# A 71-residue minibinder against RsbW: notes variant by variant

The target is the serine-protein kinase RsbW from Thermotogota, possibly a single domain of it.

Target sequence: MTERLSIEFNAIIDHVRVIRGALRSFLRSKEINATQVFDTELALSEAVVNVIKHTYRFEPTQTVYLTILWEPEERACTFLLEDSGKTVSPEKMLSRDLDDLKDHGLGVYIIKSLMDEVTYSPREDGSGNRLTMKKRFRP

Starting binder, the first parent sequence: MKMTKEEIQALADELAELTDKKQKEADEIRRKYAPKLSKEIQRELAEALENGVRGPAIAAWKLLKKLEAQQ

Here is the predicted structure of the unmutated complex.
């Protein structure tokens, strides 16, 4: 049975630590080993920070939406990270430019390195953006 | 001498806890000083503090990946 955990929070960087703790507890409850938990926390942290920093420019009244789906047969998580910012082309959001690798491209590179699937799209209702990340966990 | 899988997992847990502590400390610094700053400088402080947490976390990831590859 697919499990769902949905978390809505304002765009305050302090919440990144809270989200990491929640993710860690969730993945440990699925008996995911610590190195894969660390990888997943790092990727999700990079993604959430990217929204707060680049999409919302640290405006704390903005809202971040995170949905975590657990698929037990696959032993996989799907993360839906949504914002209410202006739509940005997937190429610009996911691009890796050598001049930008210090701050922006490295985060996207890390996400793509750690996740099995990464897709950037509009939200279903057209009110913002959605980053979809999926990871299948090894035994 | 080679680390066991259990030891690598224990190290990963400790590195995650260290990352949490660093992030908590960064948050405390930001809360203390941000009210004294313009919005522009607040963003610069937040970015500097986040980079200070992020760098060590990436280094920890690279270390853990290297240790796993030696298994």
């Amino acid at each position: 049975m697919t499990e769902r955990l949905s978390i809505e929070f304002n765009a305050i960087i302090d919440h990144v630590r809270v989200i990491r703790g929640a993710l860690r507890s969730f993945l440990r409850s699925k008996e995911i080993n610590a190195t894969q938990v660390f990888d997943t926390e790092l990727a999700l942290s990079e993604a959430v920070v990217n929204v707060i920093k680049h999409t919302y420019r640290f405006e704390p009244t903005q809202t971040v939406y995170l949905t975590i789906l657990w698929e037990p047969e696959e032993r996989a998580c799907t993360f839906l990270l949504e914002d209410s910012g202006k739509t940005v082309s997937p190429e610009k959001m996911l691009s890796r430019d050598l001049d930008d690798l210090k701050d922006h491209g490295l985060g996207v590179y890390i996400i793509k390195s750690l996740m099995d699937e990464v897709t950037y799209s509009p939200r279903e209702d057209g009110s913002g953006n959605r980053l979809t990340m999926k990871k299948r966990f090894r035994p | 001498m080679k680390m066991t899988k259990e030891e690598i997992q224990a190290l990963a847990d400790e590195l995650a806890e260290l990352t949490d502590k660093k992030q908590k400390e960064a948050d405390e610094i930001r809360r203390k000083y941000a009210p004294k700053l313009s919005k522009e400088i607040q963003r610069e402080l937040a970015e500097a503090l986040e980079n200070g947490v992020r760098g060590p976390a990436i280094a920890a990831w690279k270390l853990l990946k290297k240790l796993e590859a030696q298994q």

Every structure and every change in binding below was predicted by computation; nothing here was measured.

## 1. p.Arg54Asn

Looked at p.Arg54Asn first. Arg54 sat in the binder's helix 2, where it packed on the target's Glu46 and formed a salt bridge with it. Predicted call: strongly reduces binding. The model could not place Asn54 reliably against the target. The likely reason is charge: asparagine is neutral and cannot replace arginine's salt bridge to an acidic residue. The parent sequence stayed as it was.

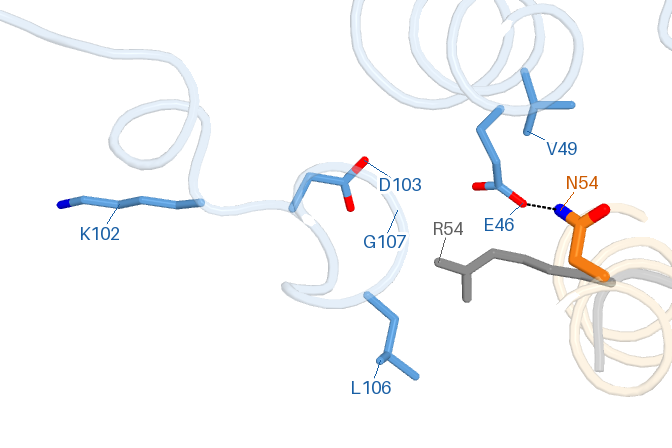
Close-up of p.Arg54Asn, with the old side chain in gray, the new one in orange and the target's Glu46, Val49, Lys102, Asp103, Leu106 and Gly107 in blue. Only one of the repeated predictions is pictured each time, with dashes for its possible hydrogen bonds; the text goes by what most predictions agree on, which may be fewer bonds.

## 2. p.Asp20Asn

The next edit was p.Asp20Asn, in helix 1. The binder's Asp20 made salt bridges with the target's Arg20 and Arg24, though it also sat near the target's Glu41, a like charge. Incorporating p.Asp20Asn was predicted to reduce affinity by a wide margin. No dependable pose came back for Asn20. Losing the negative charge beside two arginines probably outweighed any relief from Glu41. The parent sequence was kept.

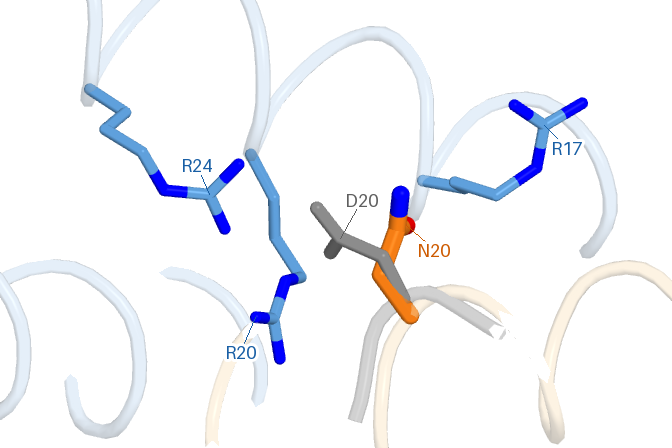
Close-up of p.Asp20Asn, the variant laid onto the earlier design's pose, with the target's Arg17, Arg20 and Arg24.

## 3. p.Leu15Asp

This variant carried p.Leu15Asp, also in helix 1. Leu15 only grazed the target's Phe38. Outcome of p.Leu15Asp: predicted to destabilize the complex with the target, and severely. The model offered no trustworthy position for Asp15. A charged side chain is a poor partner for an aromatic ring, which may be part of the answer, but so light a contact does not account for so large a drop. The edit was not carried forward.

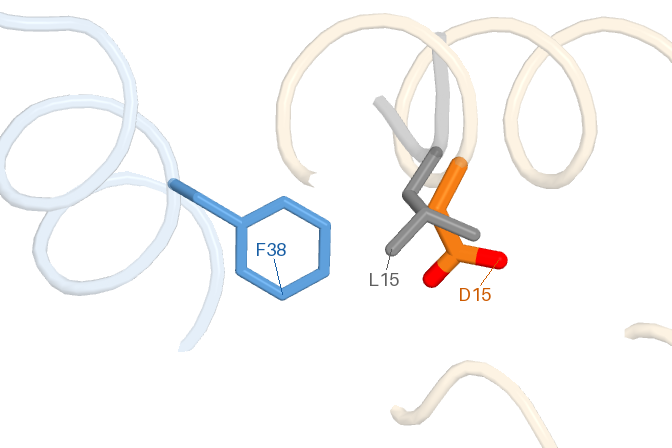
Close-up of p.Leu15Asp, the variant laid onto the earlier design's pose, with the target's Phe38.

## 4. p.Ile8Asn

Near the start of helix 1, p.Ile8Asn replaced a hydrophobic residue with a polar one. Ile8 had made only marginal contact with the target's Thr35. With the parent sequence as the baseline, p.Ile8Asn was predicted to lower affinity for the target, a plain loss rather than a drastic one. Asn8 could not be placed with confidence. The old contact was too slight to explain the result. The parent sequence was unchanged.

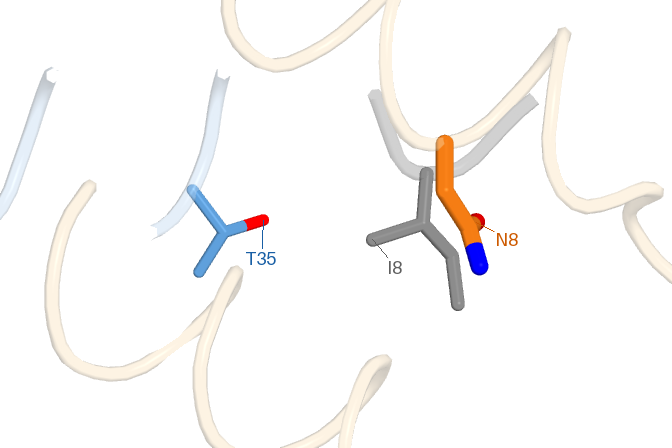
Close-up of p.Ile8Asn, with the target's Thr35.

## 5. p.Ala59Ser

Looked at p.Ala59Ser in helix 2, a small residue exchanged for a small polar one. Ala59 had no lasting contact with the target. Predicted call: enhances binding, by a plain margin. Ser59 did not touch the target steadily either. The changes were elsewhere: the binder's Glu68 gained a salt bridge with the target's Arg138, and the binder's Arg31 was no longer crowded by the target's Arg17. Both shifts are electrostatically favorable, but the contacts do not show how position 59 would cause them. The parent sequence now carried Ser59.

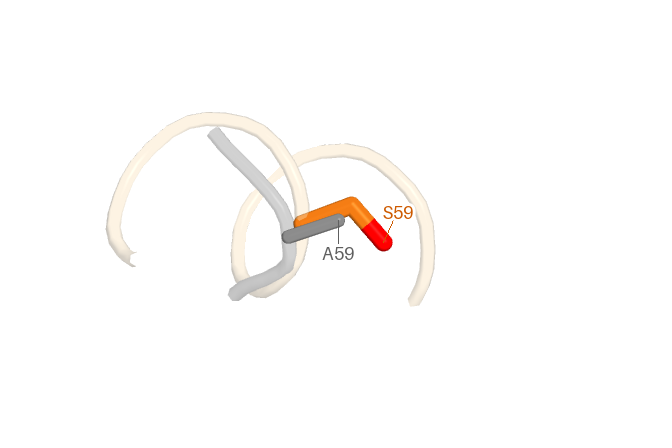
Close-up of p.Ala59Ser, where no target residue is close enough to be drawn.

## 6. p.Asp27Asn

The next edit was p.Asp27Asn, in helix 1. The binder's Asp27 packed on the target's Asp14, setting two negative charges side by side. Incorporating p.Asp27Asn was predicted to boost affinity by a large margin. Asn27 still packed on Asp14 and now hydrogen-bonded to its backbone. The binder's Asp20 also traded its salt bridges with the target's Arg20 and Arg24 for one with Arg17, and Thr19 lost its packing on Arg20. The likely gain was removing a charge clash while keeping a polar side chain. Asn27 joined the parent sequence.

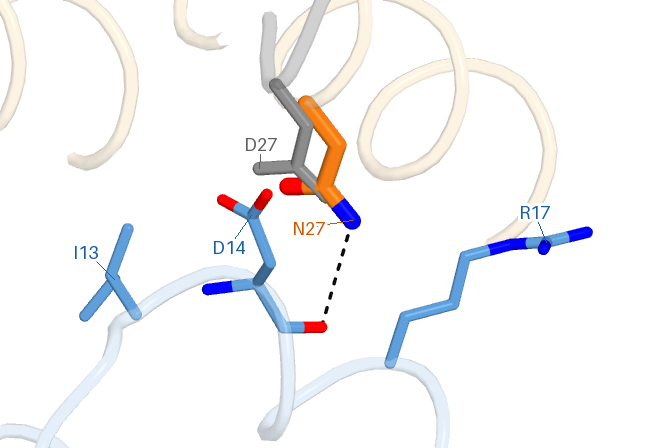
Close-up of p.Asp27Asn, with the target's Ile13, Asp14 and Arg17.

## 7. p.Arg30Asn

One helical turn further along, the edit was p.Arg30Asn. Arg30 formed a salt bridge with the target's Asp14. Outcome of p.Arg30Asn: predicted to leave the complex with the target about as stable as before. Asn30 scarcely reached Asp14, and the binder's Trp61 lost its packing on the target's Ser113. A neutral polar residue was apparently tolerated beside Asp14, though the contacts do not say why losing the salt bridge cost so little. Arg30 stayed in the parent sequence.

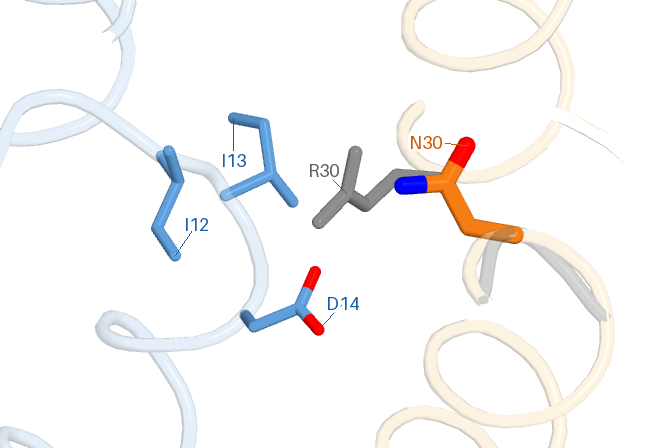
Close-up of p.Arg30Asn, with the target's Ile12, Ile13 and Asp14.

## 8. p.Trp61Leu

In helix 2, p.Trp61Leu swapped a large aromatic side chain for a smaller hydrophobic one. Trp61 packed on the target's Phe38, Leu42, Ile110, Ser113 and Leu114. With the parent sequence as the baseline, p.Trp61Leu was predicted to lower affinity for the target sharply. Leu61 kept Phe38 and picked up Asp39, but lost the other four. The binder's Gln9 also lost its packing on Asn33 and its hydrogen bonds to Thr35, while modest new contacts formed around the target's Ala34 and Arg20. Leucine was probably too small to cover the same hydrophobic surface. The parent sequence kept Trp61.

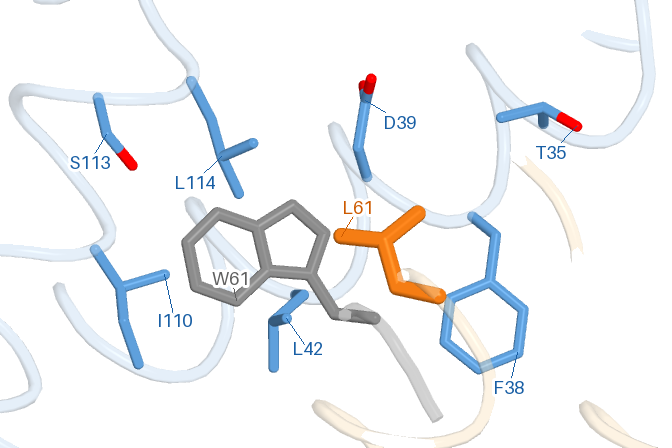
Close-up of p.Trp61Leu, with the target's Thr35, Phe38, Asp39, Leu42, Ile110, Ser113 and Leu114.

## 9. p.Asn51Ser

Looked at p.Asn51Ser in helix 2, one polar residue for a smaller one. Asn51 had only brushed the target's Lys53. Predicted call: does next to nothing to binding. Ser51 made no lasting contact, and the binder's nearby Glu47 lost its salt bridge with Lys53. Since Asn51 contributed so little contact, there was probably little to lose at that position. The edit was not adopted.

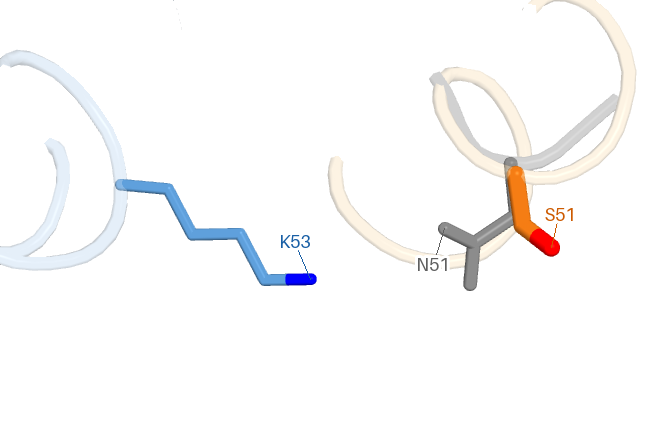
Close-up of p.Asn51Ser, with the target's Lys53.

## 10. p.Gln9Thr

Back in helix 1, the edit was p.Gln9Thr. Gln9 packed on the target's Asn33 and Thr35, hydrogen-bonded to the backbone of Ala34 and Thr35, and made a further hydrogen bond to Thr35. Incorporating p.Gln9Thr was predicted to reduce affinity heavily. Thr9 only packed on Ala34, with none of the hydrogen bonds. Threonine is polar too, but its shorter side chain probably could not make the same contacts. The parent sequence kept Gln9.

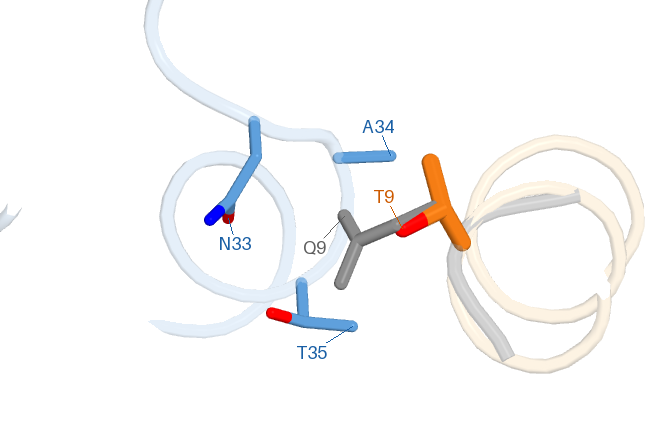
Close-up of p.Gln9Thr, with the target's Asn33, Ala34 and Thr35.

## 11. p.Arg30Lys

Position 30 came up again with p.Arg30Lys, which preserved the positive charge. Arg30 was in its salt bridge with the target's Asp14. Outcome of p.Arg30Lys: predicted to destabilize the complex with the target, by a plain margin. Lys30 kept the salt bridge and packed on Asp14 as well, yet the binder's Arg31 lost its own salt bridge there. Lys24 also ended up near the target's Arg17, a like charge, while Thr19 and Glu50 gained packing on Arg20 and Ile13. Charge at position 30 therefore cannot explain the drop; the changes at Arg31 and Lys24 may contribute. Arg30 was retained.

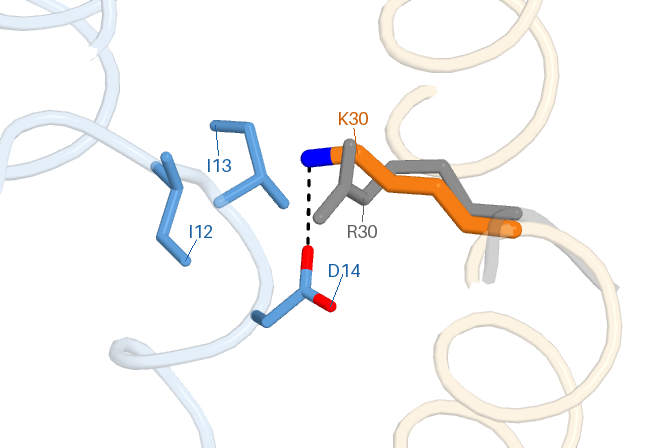
Close-up of p.Arg30Lys, with the target's Ile12, Ile13 and Asp14.

## 12. p.Lys24Ala

Also in helix 1, p.Lys24Ala removed a long, charged side chain. The binder's Lys24 packed on the target's Arg17. With the parent sequence as the baseline, p.Lys24Ala was predicted to keep affinity for the target roughly where it was. Ala24 still packed on Arg17. A positive charge next to an arginine probably earned little, so its removal cost little. The parent sequence did not change.

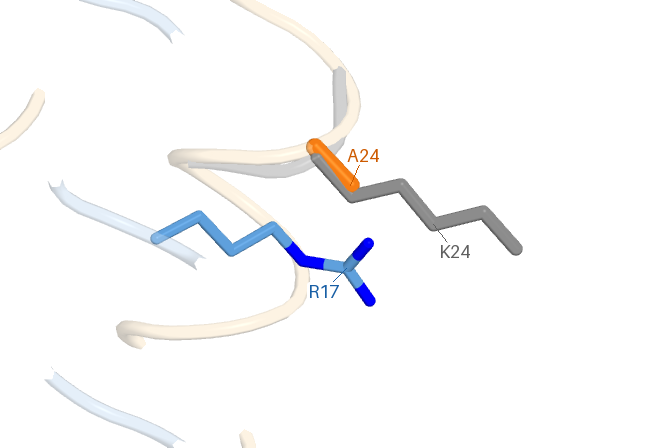
Close-up of p.Lys24Ala, with the target's Arg17.

## 13. p.Ala16Gly + p.Glu50Val

Looked at p.Ala16Gly + p.Glu50Val, one edit in each helix. Ala16 packed on the target's Phe38; Glu50 packed on the target's Val49 but sat near Glu46, a like charge. Predicted call: enhances binding, by a plain margin. Gly16 made only faint contact with Arg24 and Phe38, while Val50 packed on both Ile13 and Val49. The binder's Leu49 also reached Ile13, Arg30 packed on Asp14 and Thr19 on Arg20. A hydrophobic residue suits Ile13 and Val49 better than an acidic one, but the edits were never separated, so neither can claim the gain. Both entered the parent sequence.

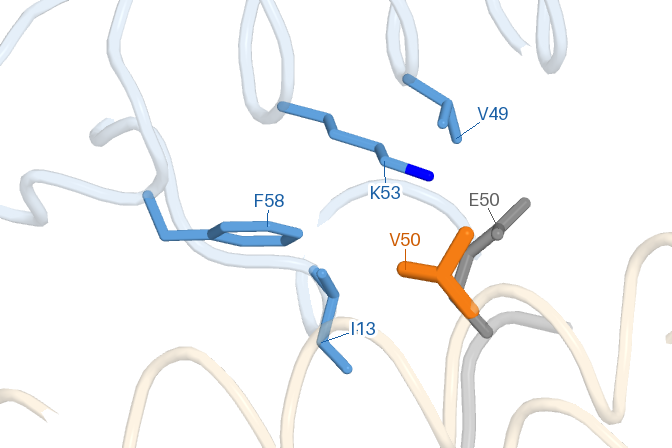
Close-up of p.Glu50Val, with the target's Ile13, Val49, Lys53 and Phe58.

## 14. p.Asn27Asp

The next edit, p.Asn27Asp, restored the original residue at position 27 in the newer background. Asn27 packed on the target's Asp14 and hydrogen-bonded to its backbone. Incorporating p.Asn27Asp was predicted to reduce affinity, plainly. Asp27 still packed on Asp14, but the hydrogen bond was gone and the like charges were back. Arg30 lost its packing on Ile13 and Asp14, and Leu49 its packing on Ile13. Charge repulsion is again the likely cause, matching the earlier exchange at this position. Asn27 stayed.

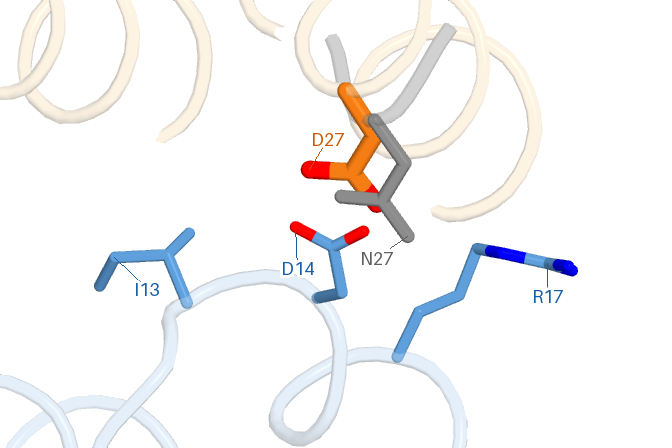
Close-up of p.Asn27Asp, with the target's Ile13, Asp14 and Arg17.

## 15. p.Ala60Phe

In helix 2, p.Ala60Phe put a bulky aromatic residue beside Trp61. Ala60 packed on the target's Phe38. Outcome of p.Ala60Phe: predicted to leave the complex with the target essentially unchanged. Phe60 also packed on Phe38, but Trp61 no longer did; Asp20 lost its packing on Arg17, and Leu49 its packing on Ile13. The added aromatic surface may simply have displaced contact that Trp61 already supplied. Ala60 remained in the parent sequence.

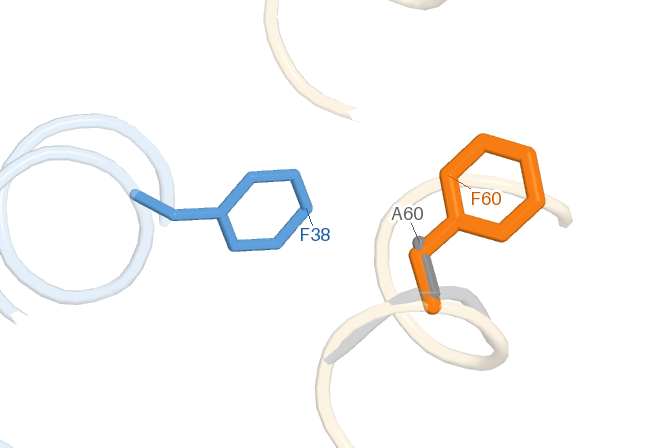
Close-up of p.Ala60Phe, with the target's Phe38.

## 16. p.Arg30Ala

Position 30 was then cut back to a small nonpolar residue with p.Arg30Ala. By this point Arg30 packed on the target's Ile13 and Asp14 and held its salt bridge with Asp14. With the parent sequence as the baseline, p.Arg30Ala was predicted to lower affinity for the target by a large margin. Ala30 made no steady contact. Leu49 lost Ile13 and Val50 lost Val49, while Gln9 gained packing on Ala34 and the backbone of Asp20 gained a hydrogen bond to the target's Arg17. Alanine offers neither charge nor polarity beside Asp14, a plausible reason it fared worse than asparagine had in an earlier background. Arg30 was kept.

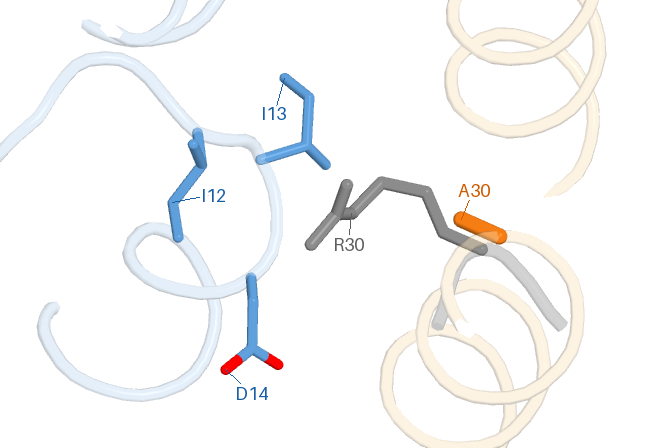
Close-up of p.Arg30Ala, with the target's Ile12, Ile13 and Asp14.

## 17. p.Arg30Pro + p.Arg54Pro

This variant combined p.Arg30Pro + p.Arg54Pro, placing a proline in each helix. Arg30 had the contacts just described; Arg54 packed on the target's Glu46 and made salt bridges with Glu46 and Asp103. Looked at together, the predicted call was: strongly reduces binding. Neither proline could be placed with any confidence. Proline tends to disrupt helices, and both arginine charges were lost as well; the two edits cannot be told apart here. The parent sequence stood.

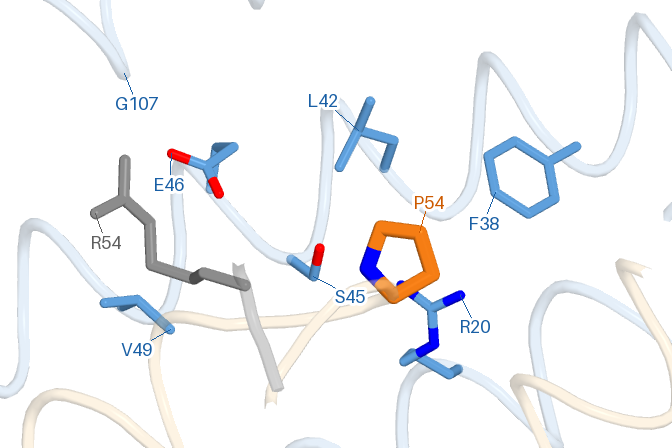
Close-up of p.Arg54Pro, the variant laid onto the earlier design's pose, with the target's Arg20, Phe38, Leu42, Ser45, Glu46, Val49 and Gly107.

## 18. p.Arg43Ile

In helix 2, p.Arg43Ile exchanged a charged residue for a hydrophobic one. Arg43 packed on the target's Phe58 and formed a salt bridge with Glu59. Incorporating p.Arg43Ile was predicted not to alter affinity noticeably. Ile43 still packed on Phe58 but gave up the salt bridge. Glu47 also lost its salt bridge with Lys53, and Arg30 and Leu49 lost their packing on Ile13. Hydrophobic contact with Phe58 may have made up for the missing charge pair. The parent sequence was left alone.

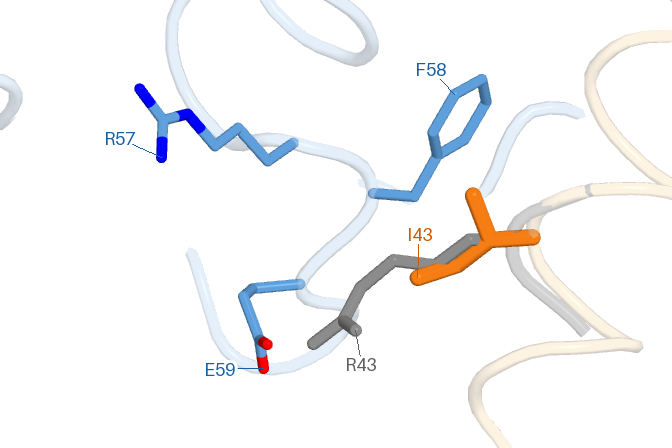
Close-up of p.Arg43Ile, with the target's Arg57, Phe58 and Glu59.

## The best design and what this target wants

The best design was the parent sequence from variant 13, carrying p.Ala16Gly + p.Asp27Asn + p.Glu50Val + p.Ala59Ser. It was predicted to bind far better than the starting binder.

Final sequence: MKMTKEEIQALADELGELTDKKQKEANEIRRKYAPKLSKEIQRELAEALVNGVRGPAISAWKLLKKLEAQQ

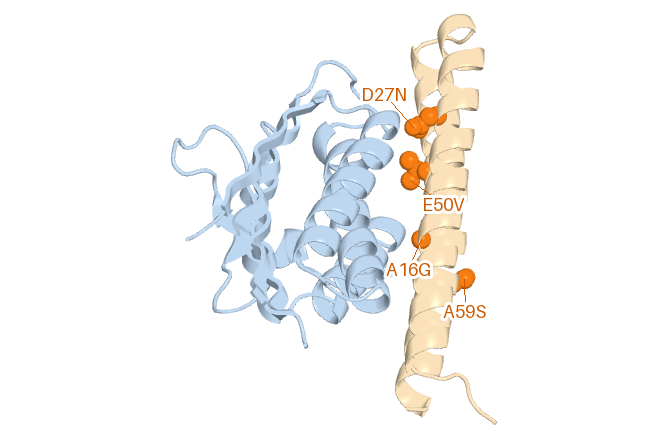
The whole final complex, with the target in pale blue, the binder in pale orange and the side chains that differ from the start as orange spheres.

The predictions favored a binder that matched charge on helix 1 and combined a large aromatic with basic and hydrophobic residues on helix 2. On helix 1, position 9 wanted glutamine's length and hydrogen bonds at the target's Ala34 and Thr35. Position 20 wanted a negative charge facing the target's arginines. Position 27 wanted a neutral polar residue beside Asp14; aspartate came out worse in both backgrounds. Position 30 is less clear: arginine was safest, asparagine was tolerated, lysine was worse and alanine much worse. Hydrophobic residues at positions 8 and 15 were also favored over the polar or charged ones tried, for reasons the contacts do not fully show.

On helix 2, Trp61 appeared to be the central hydrophobic contact, reaching Phe38, Leu42, Ile110 and Leu114, and leucine was a poor substitute. Position 54 favored arginine facing Glu46 and Asp103. Valine at position 50 suits Ile13 and Val49, but its benefit was never separated from that of Gly16. Serine at position 59 helped without an evident reason.

Positions 24, 43, 51 and 60 tolerated the edits tried, so they look like places to adjust other properties. The predictions advise against putting negative charge next to Asp14, removing the charges that pair at positions 20 and 54, or shrinking Trp61. Prolines within the helices also look risky, though they were tried only as a pair.